# Fitting a nanobody to the strands and loops of a cupin

How do you cover a surface where greasy side chains sit right beside histidines, charged groups and exposed backbone? That is the problem at this site on a cupin domain-containing protein from Eubacteriales. A binder has to bury hydrophobic strand residues while paying for the water it strips from their polar neighbours and from nearby glycine-rich loops.

Target sequence: MNNVPFTLSQVRPIRDAMTVSRPSGLGYGVPVTWFSLGAGTSITPEYYDCTTLYLGGEGNGKFLLGVDGQEVSVKPGEVLYVPPKTLCGTKTDSGMIYTEIILKKENFTMNNIIKAGQPTELKNLISYEEGSIANLDIAHADNMKFVLMAFDEGTGLTPHRAPGNAILTALEGKAIIGYEGKDYELNAGESFRFDKNGLHSVTAQGKFKMSLLLVIE

Starting nanobody: EVQLVESGGGLVQAGGSLRLSCAASGRTLSEDDTGWFRQAPGKERTFVARIMARDGSTYYADSVKGRFTISRDNAKNTVYLQMNSLKPEDTAIYYCAALVVRGDADFEYYWGQGTQVTVSS

The two are predicted to dock like this:
């Protein structure tokens, strides 16, 4: 994906009767894959030896968890934590898009505010702090960070570089993203890819919440 | 090492004015979003004003809008807070703060030691 604002429906639109996926290419240690399921399709339950996170995208559908096939819905802006060796499948009547994040590193830390099997709305986990930028760690390891940030009006991150590839997703409000000398408006529901060592900045336009997934190889 | 040193606090009558200064060493303040916070006795530190590195835009807490003005003198590496029409409610320790960003989740506020402002009725 180019370094411009995008939505999942632009990258992986729902196609009738098709199940497709696209790797994000962030890094080997944290495979991040976008899935698009057409109406009336499913993915047979499987499990990984490692933890997976699922981010709800567009459409409607169910995740099928465990041997009992417990159905849970994961809405846009929600995260689902699936422990190792837990069966997980998906199905949809009308079509759905979601993101799969595989945490291959064995020594990662998961914030216990995220409960296994329980979809959780990310923007509700973090509150604005007057005149400041708040942040909340969701998961981290030597090779990755997944964090939330809440920017009060008039706050921002001045230009800087990071040692890995990242995806920033706007959860609420809007911001100006600076990237390699150009400015882009980013609105809730949109994402932005930062390549390793790319010069970038974030300036809140009003109050703004975002998630950031950084992968270091 | 980043150091921020506030000055200009003191005792003033309600309706009066003070100008606070924040001089920095170890960083160029025009490269950092810089601002003022205050802490009244027994209360949490609260935002007062900020000047943005990006474009010099300024932001103010509602309680001080129209009375306080933040500015920056790049030649002196100093940020100022002009406080007019002071009220007893403005009594607090005023802290200068600079936000140093080293990464997306790697940022830190550097604080001065603070300067006392006391507004008598």
């Amino acid at each position: 994906m180019n370094n411009v604002p995008f939505t999942l429906s632009q990258v992986r639109p729902i196609r009738d009767a098709m199940t497709v996926s696209r790797p994000s290419g962030l890094g080997y240690g944290v495979p991040v894959t976008w899935f698009s399921l057409g109406a009336g399709t499913s993915i047979t339950p499987e499990y990984y030896d490692c933890t997976t996170l699922y981010l709800g995208g567009e459409g409607n559908g169910k995740f099928l968890l465990g041997v009992d096939g417990q159905e849970v819905s994961v809405k846009p802006g929600e995260v689902l934590y699936v422990p190792p060796k837990t069966l997980c499948g998906t199905k949809t009547d009308s079509g759905m898009i979601y993101t799969e994040i595989i945490l291959k590193k064995e020594n990662f830390t998961m914030n216990n505010i995220i409960k296994a099997g329980q979809p959780t709305e990310l923007k509700n986990l973090i509150s604005y702090e007057e005149g400041s930028i708040a942040n909340l760690d969701i998961a981290h390891a030597d090779n990755m960070k997944f964090v939330l940030m809440a920017f009060d009006e008039g706050t921002g991150l001045t230009p800087h570089r990071a040692p890995g590839n990242a995806i920033l997703t706007a959860l609420e409000g809007k911001a100006i993203i600076g990237y390699e000398g150009k400015d882009y408006e980013l609105n809730a529901g949109e994402s932005f890819r930062f390549d390793k060592n790319g010069l970038h900045s974030v300036t809140a336009q009003g109050k703004f919440k975002m998630s950031l997934l950084l992968v270091i190889e | 090492e980043v150091q921020l040193v506030e000055s200009g606090g003191g005792l003033v009558q309600a309706g009066g004015s003070l100008r606070l200064s924040c001089a920095a060493s170890g960083r160029t303040l025009s490269e950092d979003d810089t601002g003022w916070f205050r802490q009244a006795p027994g209360k949490e530190r609260t935002f007062v004003a900020r000047i943005m590195a990006r474009d010099g835009s300024t932001y103010y807490a509602d309680s001080v809008k129209g009375r306080f003005t933040i500015s920056r003198d790049n030649a002196k590496n100093t940020v100022y807070l002009q406080m007019n029409s002071l009220k007893p409610e403005d009594t607090a320790i005023y802290y200068c703060a600079a936000l140093v960003v080293r990464g997306d989740a790697d940022f830190e506020y550097y604080w001065g030691q603070g300067t006392q402002v006391t507004v008598s009725s």

Nothing here is measured: both the structures and the outcomes are computed predictions. Numbering is sequential along each chain and follows no antibody scheme. All mutations are in the binder, and every residue numbered 130 or higher is the target's.

At the start, CDR3 lies across the target's strands and reaches His160 and His200, while CDR2 and the framework meet the loops around Gly131 and Gly154. A script makes each candidate from the incumbent, the best design so far.

## Candidate 1

With Tyr59 to Asp and Tyr109 to Phe, predicted affinity falls sharply. The complex cannot be modelled reliably, so only the old contacts offer clues. Tyr59 in CDR2 rests against target Glu153 and Gly154, where an aspartate could suffer charge repulsion. Tyr109 in CDR3, beside Ser132, loses only its hydroxyl, but either mutation could be responsible.

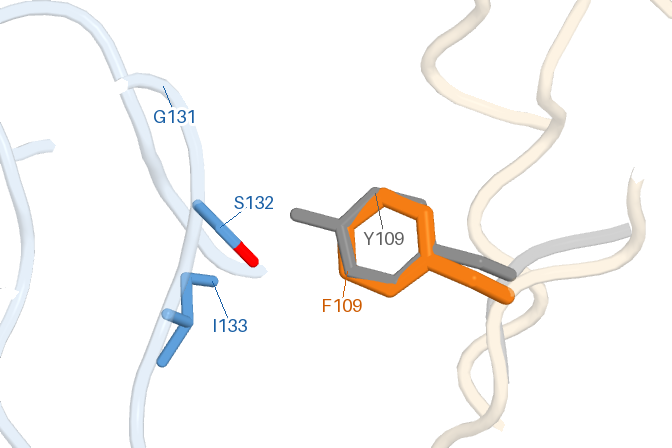
Tyr109 to Phe near target Gly131, Ser132 and Ile133, with the old side chain gray, the new one orange and target residues blue. Throughout, dashed lines are the polar contacts of just the one model drawn; the discussion ignores those that don't recur across predictions.

## Candidate 2

Ala105 to Val and Phe107 to Trp, both in CDR3, come out ahead in the prediction. Valine keeps the contact with target Val147 and adds Lys145. Tryptophan retains Ile133, Asn135 and Leu157 and extends to Met149. The larger side chains plausibly cover this mostly hydrophobic patch better, though their contributions cannot be separated. Both are carried forward.

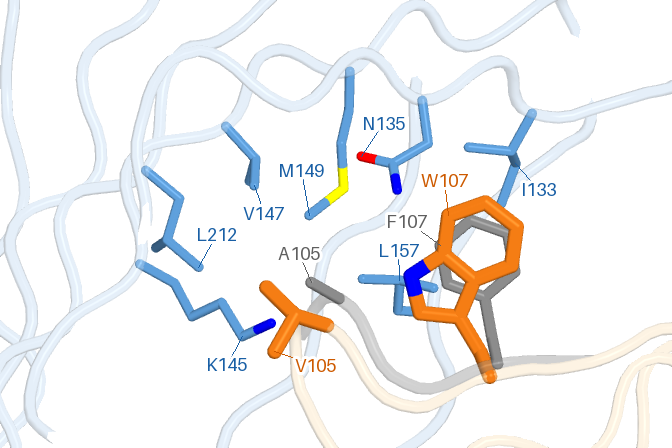
Phe107 to Trp and Ala105 to Val among target Ile133, Asn135, Lys145, Val147, Met149 and Leu157.

## Candidate 3

Val105 to Arg with Tyr109 to Thr ranks far worse. Arginine forms a salt bridge with target Asp137, but also brings its positive charge close to Lys145, which may outweigh that gain. Threonine trades the tyrosine's Ser132 packing and Ile133 backbone hydrogen bond for hydrogen bonds to Ser132 and the Gly131 backbone. Binder Arg50 also stops packing against Gly131. New polar contacts evidently do not guarantee a better design.

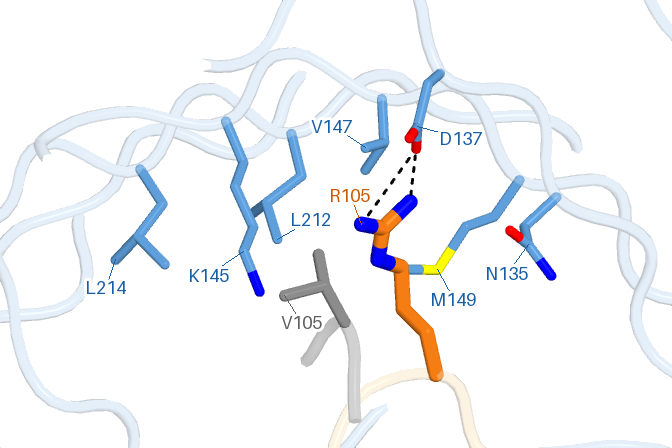
Val105 to Arg with target Asp137, Lys145, Val147 and Met149.

## Candidate 4

After Arg50 to Asn in CDR2 and Gly103 to His in CDR3, predicted affinity decreases. Asparagine keeps the hydrogen bond to the target's Gly154 backbone but loses Gly131. Histidine reaches Ala162 and Pro163, where glycine only grazes His160 and Arg161, and binder Met52 picks up Thr203. The cost might lie in the lost Gly131 contacts or in reduced CDR3 flexibility, and this pair cannot tell us which.

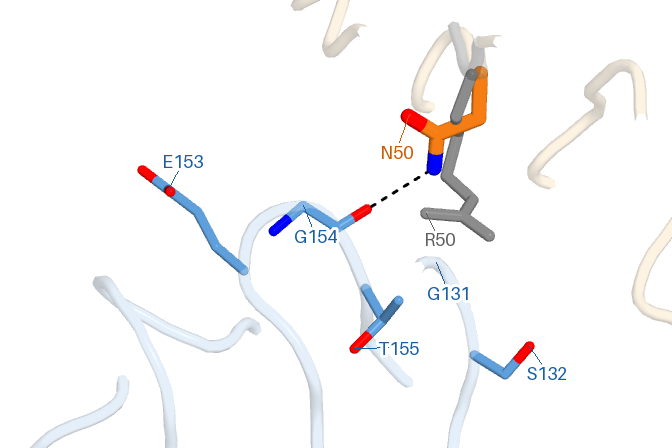
Arg50 to Asn beside target Gly131, Ser132, Glu153, Gly154 and Thr155.

## Candidate 5

Leu99 to Phe plus Asp104 to Gly is far inferior by the score. Within CDR3, phenylalanine gains packing against target Ile133 and Leu157, but glycine gives up the aspartate's hydrogen bonds to His160 and His200 and its contact with Leu212.

Other contacts shift too. Binder Glu31 and Val105 gain backbone hydrogen bonds, while Tyr59 loses Glu153 and Val101 loses Leu157. One reading is that emptying position 104 removes an anchor for the whole interface.

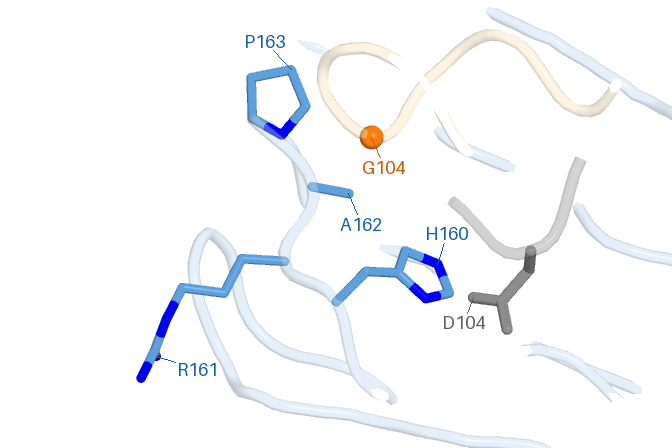
Asp104 to Gly near target His160, Arg161, Ala162 and Pro163, with the old binder superimposed on the new pose.

## Candidate 6

Asp33 to Asn and Val105 to Ala leave predicted affinity about level, so the incumbent stays. In CDR1, Asn33 turns a glancing contact into a hydrogen bond to the target's Gly156 backbone. Alanine still touches Lys145 and Val147, but binder Tyr109 loses its hold on Ser132 and Ile133. The mutations may each be neutral, or a gain and a loss may cancel.

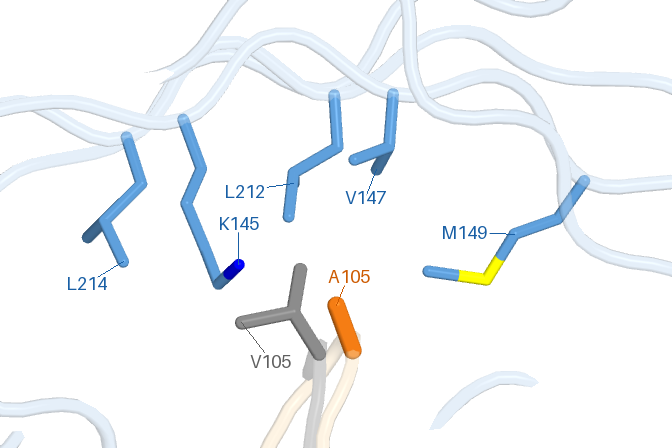
Val105 to Ala with target Lys145, Val147, Met149, Leu212 and Leu214.

## Candidate 7

Gly103 to Leu with Asp104 to Tyr comes out far behind in the prediction, and no dependable binding geometry emerges. In the incumbent, Asp104 fits against target His160, His200 and Leu212. Two bulky neighbours may simply be too much for that space.

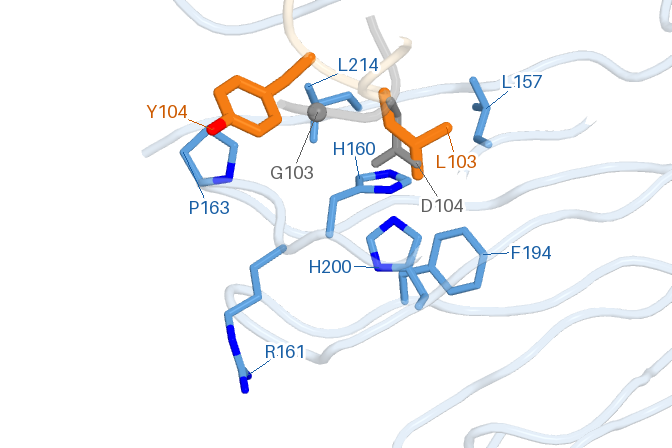
Asp104 to Tyr and Gly103 to Leu, overlaid on the incumbent's pose, near target His160, Phe194 and His200.

## Candidate 8

For Val101 to Ile and Gly103 to Met, predicted affinity decreases steeply. The nanobody's placement is too uncertain to read new contacts. Val101 in CDR3 already touches target Leu157 and His160, so an extra carbon could crowd them. Alternatively, the loop may need a backbone shape at 103 that glycine adopts most easily.

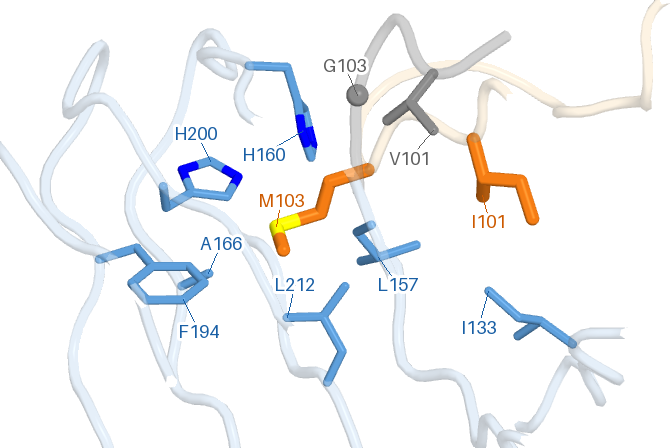
Gly103 to Met and Val101 to Ile with target Leu157, His160, Phe194 and His200.

## Candidate 9

Gly103 to Arg and Asp104 to Gln together rank much worse, again without a trustworthy complex. They remove the carboxylate that serves the target's histidines and add a long cation near Arg161. Every replacement of Gly103 so far is in a losing candidate, which suggests that glycine matters, although a second mutation is always present.

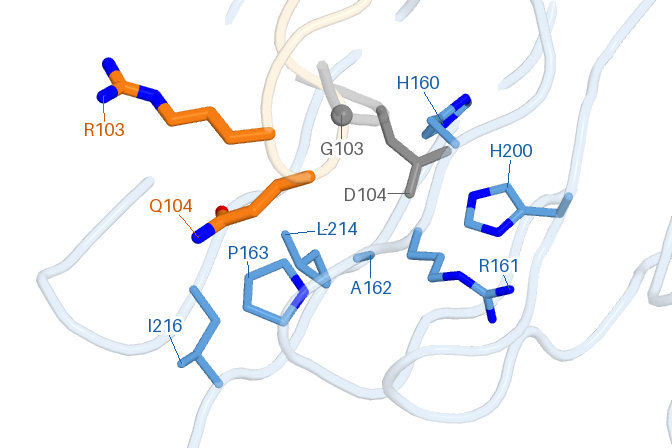
Asp104 to Gln and Gly103 to Arg, overlaid on the incumbent's pose, near target His160, Arg161 and His200.

## Candidate 10

Pair Arg50 to Gly with Arg102 to Lys, and predicted affinity falls a long way. The prediction settles on no convincing arrangement. Arg102 in CDR3 only brushes the target, and lysine keeps its charge. The likelier cause is Gly50, which has no side chain to bond to the backbone of target Gly131 or Gly154.

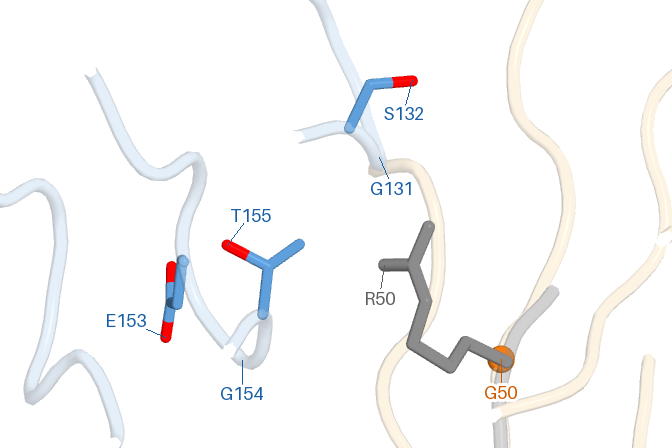
Arg50 to Gly beside target Gly131, Glu153 and Gly154.

## Candidate 11

Arg50 to Tyr with Tyr109 to Gly is greatly inferior by the score, and its interface cannot be assigned with confidence. A rigid ring at 50 may be unable to reproduce the arginine's hydrogen bonds. Glycine at 109 also removes the side chain that meets target Ser132 and Ile133, so both mutations could weaken contact with the same stretch of the target.

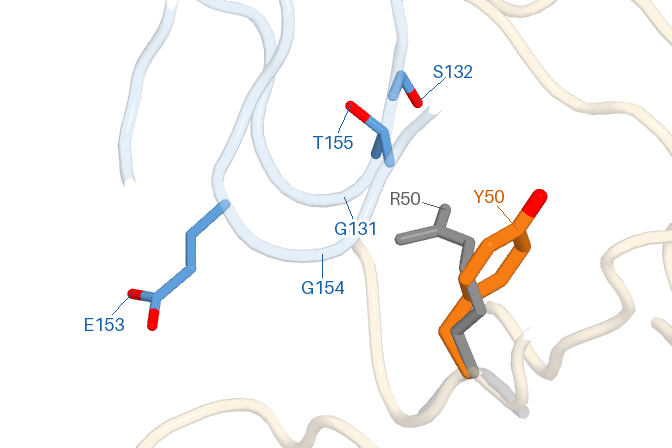
Arg50 to Tyr, overlaid on the incumbent's pose, near target Gly131, Ser132 and Gly154.

## Candidate 12

Asp104 to Pro with Val105 to Leu ranks about the same as the incumbent and is not kept. Proline loses the histidine hydrogen bonds but nestles against target His160, Ala162 and Leu212. Leucine keeps Lys145 and Val147 and adds Leu212. The aspartate's bonds are therefore dispensable in this combination, perhaps because hydrophobic contact and a stiffer loop compensate.

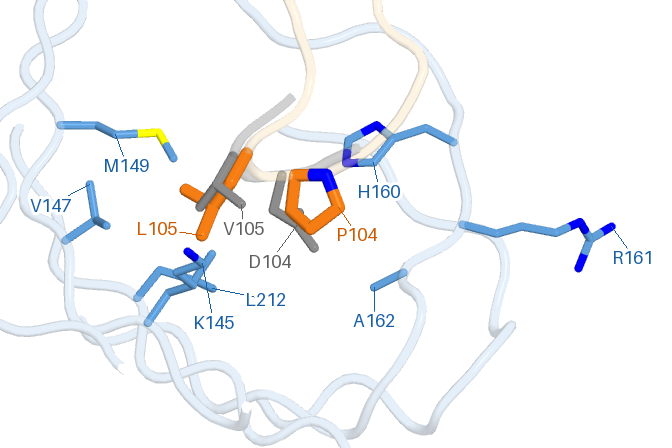
Asp104 to Pro and Val105 to Leu among target Lys145, Val147, His160, Ala162 and Leu212.

## Candidate 13

Asp33 to Met and Arg102 to Leu bring a large decrease in predicted affinity. Methionine touches target Thr155, as binder Arg50 now does, while Leu102 finds no consistent partner and Asp104 loses its packing against His160. These modest contact changes do not readily explain so large a loss.

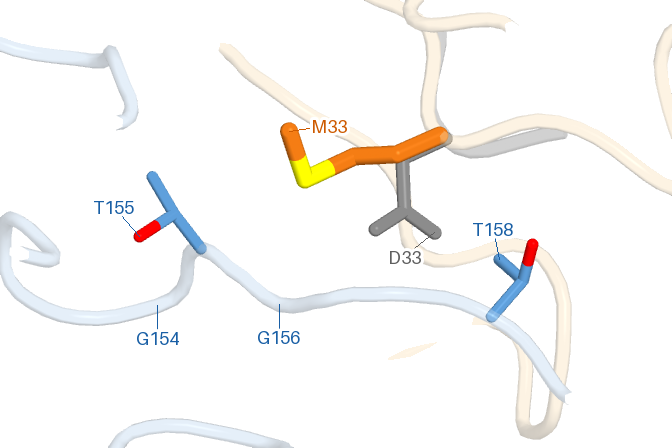
Asp33 to Met with target Gly154, Thr155, Gly156 and Thr158.

## Candidate 14

With Asp33 to Asn and Arg50 to Asn, predicted affinity rises, and this becomes the incumbent. Asn33 hydrogen bonds to the target's Gly156 backbone, while Asn50 keeps the bond to Gly154 and lets go of Gly131.

Neutral amides suit exposed backbone because they can both donate and accept hydrogen bonds, and they cost less to bury than charges. Removing an acid and a base together may also preserve local charge balance. Neither mutation brought an improvement with its earlier partner, so a discarded pair can still contain a useful change.

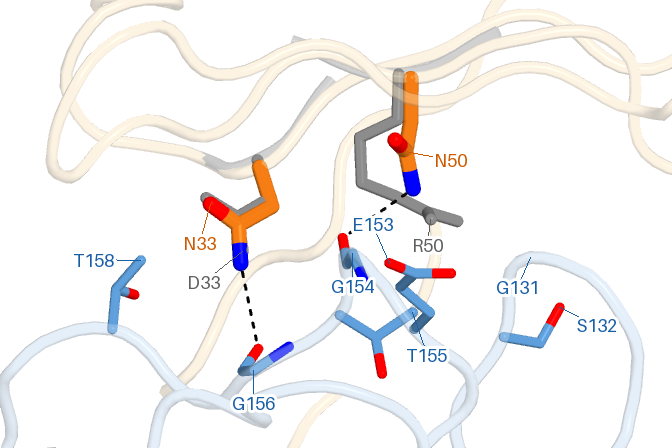
Arg50 to Asn and Asp33 to Asn near target Gly131, Gly154, Thr155 and Gly156.

## Candidate 15

Arg54 to His plus Asp104 to Glu comes out behind in the prediction. In CDR2, histidine loses the salt bridge to target Asp183 and only skims Thr203. Glutamate still bonds to His160 and His200, but the backbone hydrogen bond and packing with His160 disappear, as though the longer side chain displaces the loop. Either loss could account for the result.

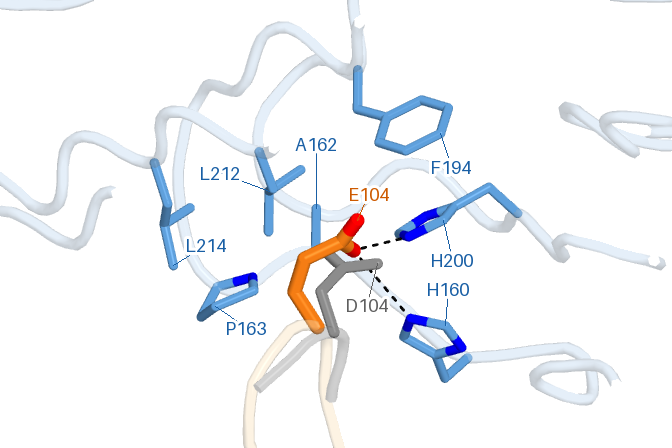
Asp104 to Glu with target His160, Phe194, His200 and Leu212.

## Candidate 16

Arg54 to Gly with Val101 to Pro ranks worse. Glycine abandons target Asp183 and Thr203, while proline keeps Leu157 and His160 and adds Thr158. Binder Asn50 gains a hydrogen bond to the Gly131 backbone and Asp106 a salt bridge to Lys145, but Asp104 loses its backbone bond and packing with His160. As in the previous candidate, the Asp183 bridge and the close fit at His160 go together, so their costs cannot be separated.

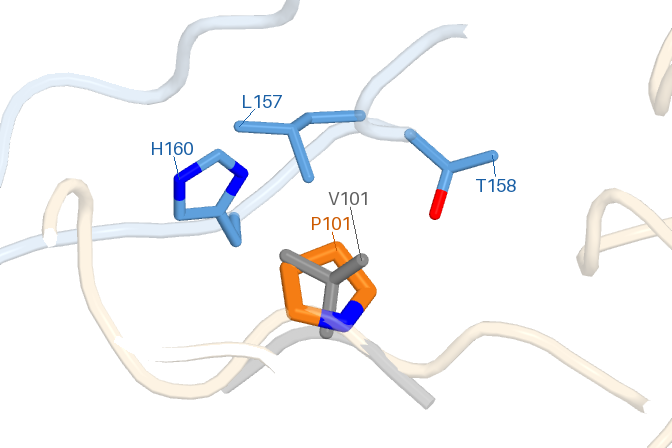
Val101 to Pro beside target Leu157, Thr158 and His160.

## The resulting design

The overall best is candidate 14, which carries Asp33 to Asn, Arg50 to Asn, Ala105 to Val and Phe107 to Trp. It ranks far better than the start, and its interface is predicted with confidence.

Final sequence: EVQLVESGGGLVQAGGSLRLSCAASGRTLSEDNTGWFRQAPGKERTFVANIMARDGSTYYADSVKGRFTISRDNAKNTVYLQMNSLKPEDTAIYYCAALVVRGDVDWEYYWGQGTQVTVSS

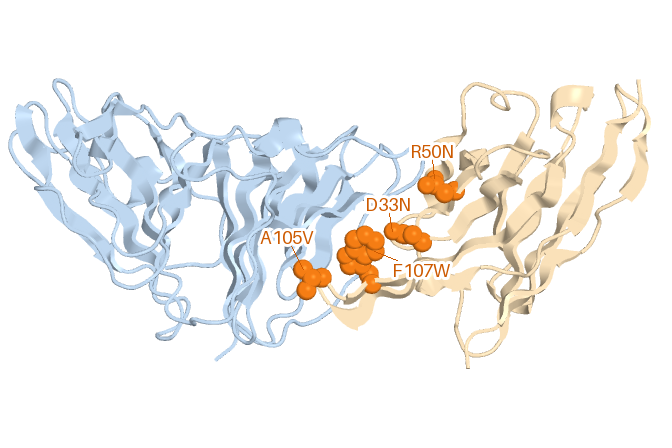
The whole final complex, with the target pale blue, the binder pale orange and side chains that differ from the start as orange spheres.

## What this target wants from a binder

Over the strands, the predictions favor hydrophobic CDR3 side chains: Val105 against target Lys145 and Val147, and Trp107 against Ile133, Asn135 and the adjoining Leu157. Val101 covers Leu157 and His160. Alanine and leucine at 105 both appear in candidates that hold level.

At target His160 and His200, they favor a compact residue that fits closely. Asp104 does this with hydrogen bonds, and proline paired with Leu105 does about as well through packing. Gly103 next door seems best left alone.

Along the backbone of target Gly154 and Gly156, the favored partners are the asparagines at 50 and 33, introduced together. Binder Phe47, Met52 and Tyr59 supply the surrounding packing, and Arg54 provides a positive charge for Asp183.

The predictions argue against arginine at 105, larger residues at 103, glycine or longer side chains at 104, and glycine or tyrosine at 50. Candidates that give up Arg54, Tyr59, Val101, Arg102 or Tyr109 also fall behind. Because every candidate changes two residues, each of these warnings is an inference about a pair.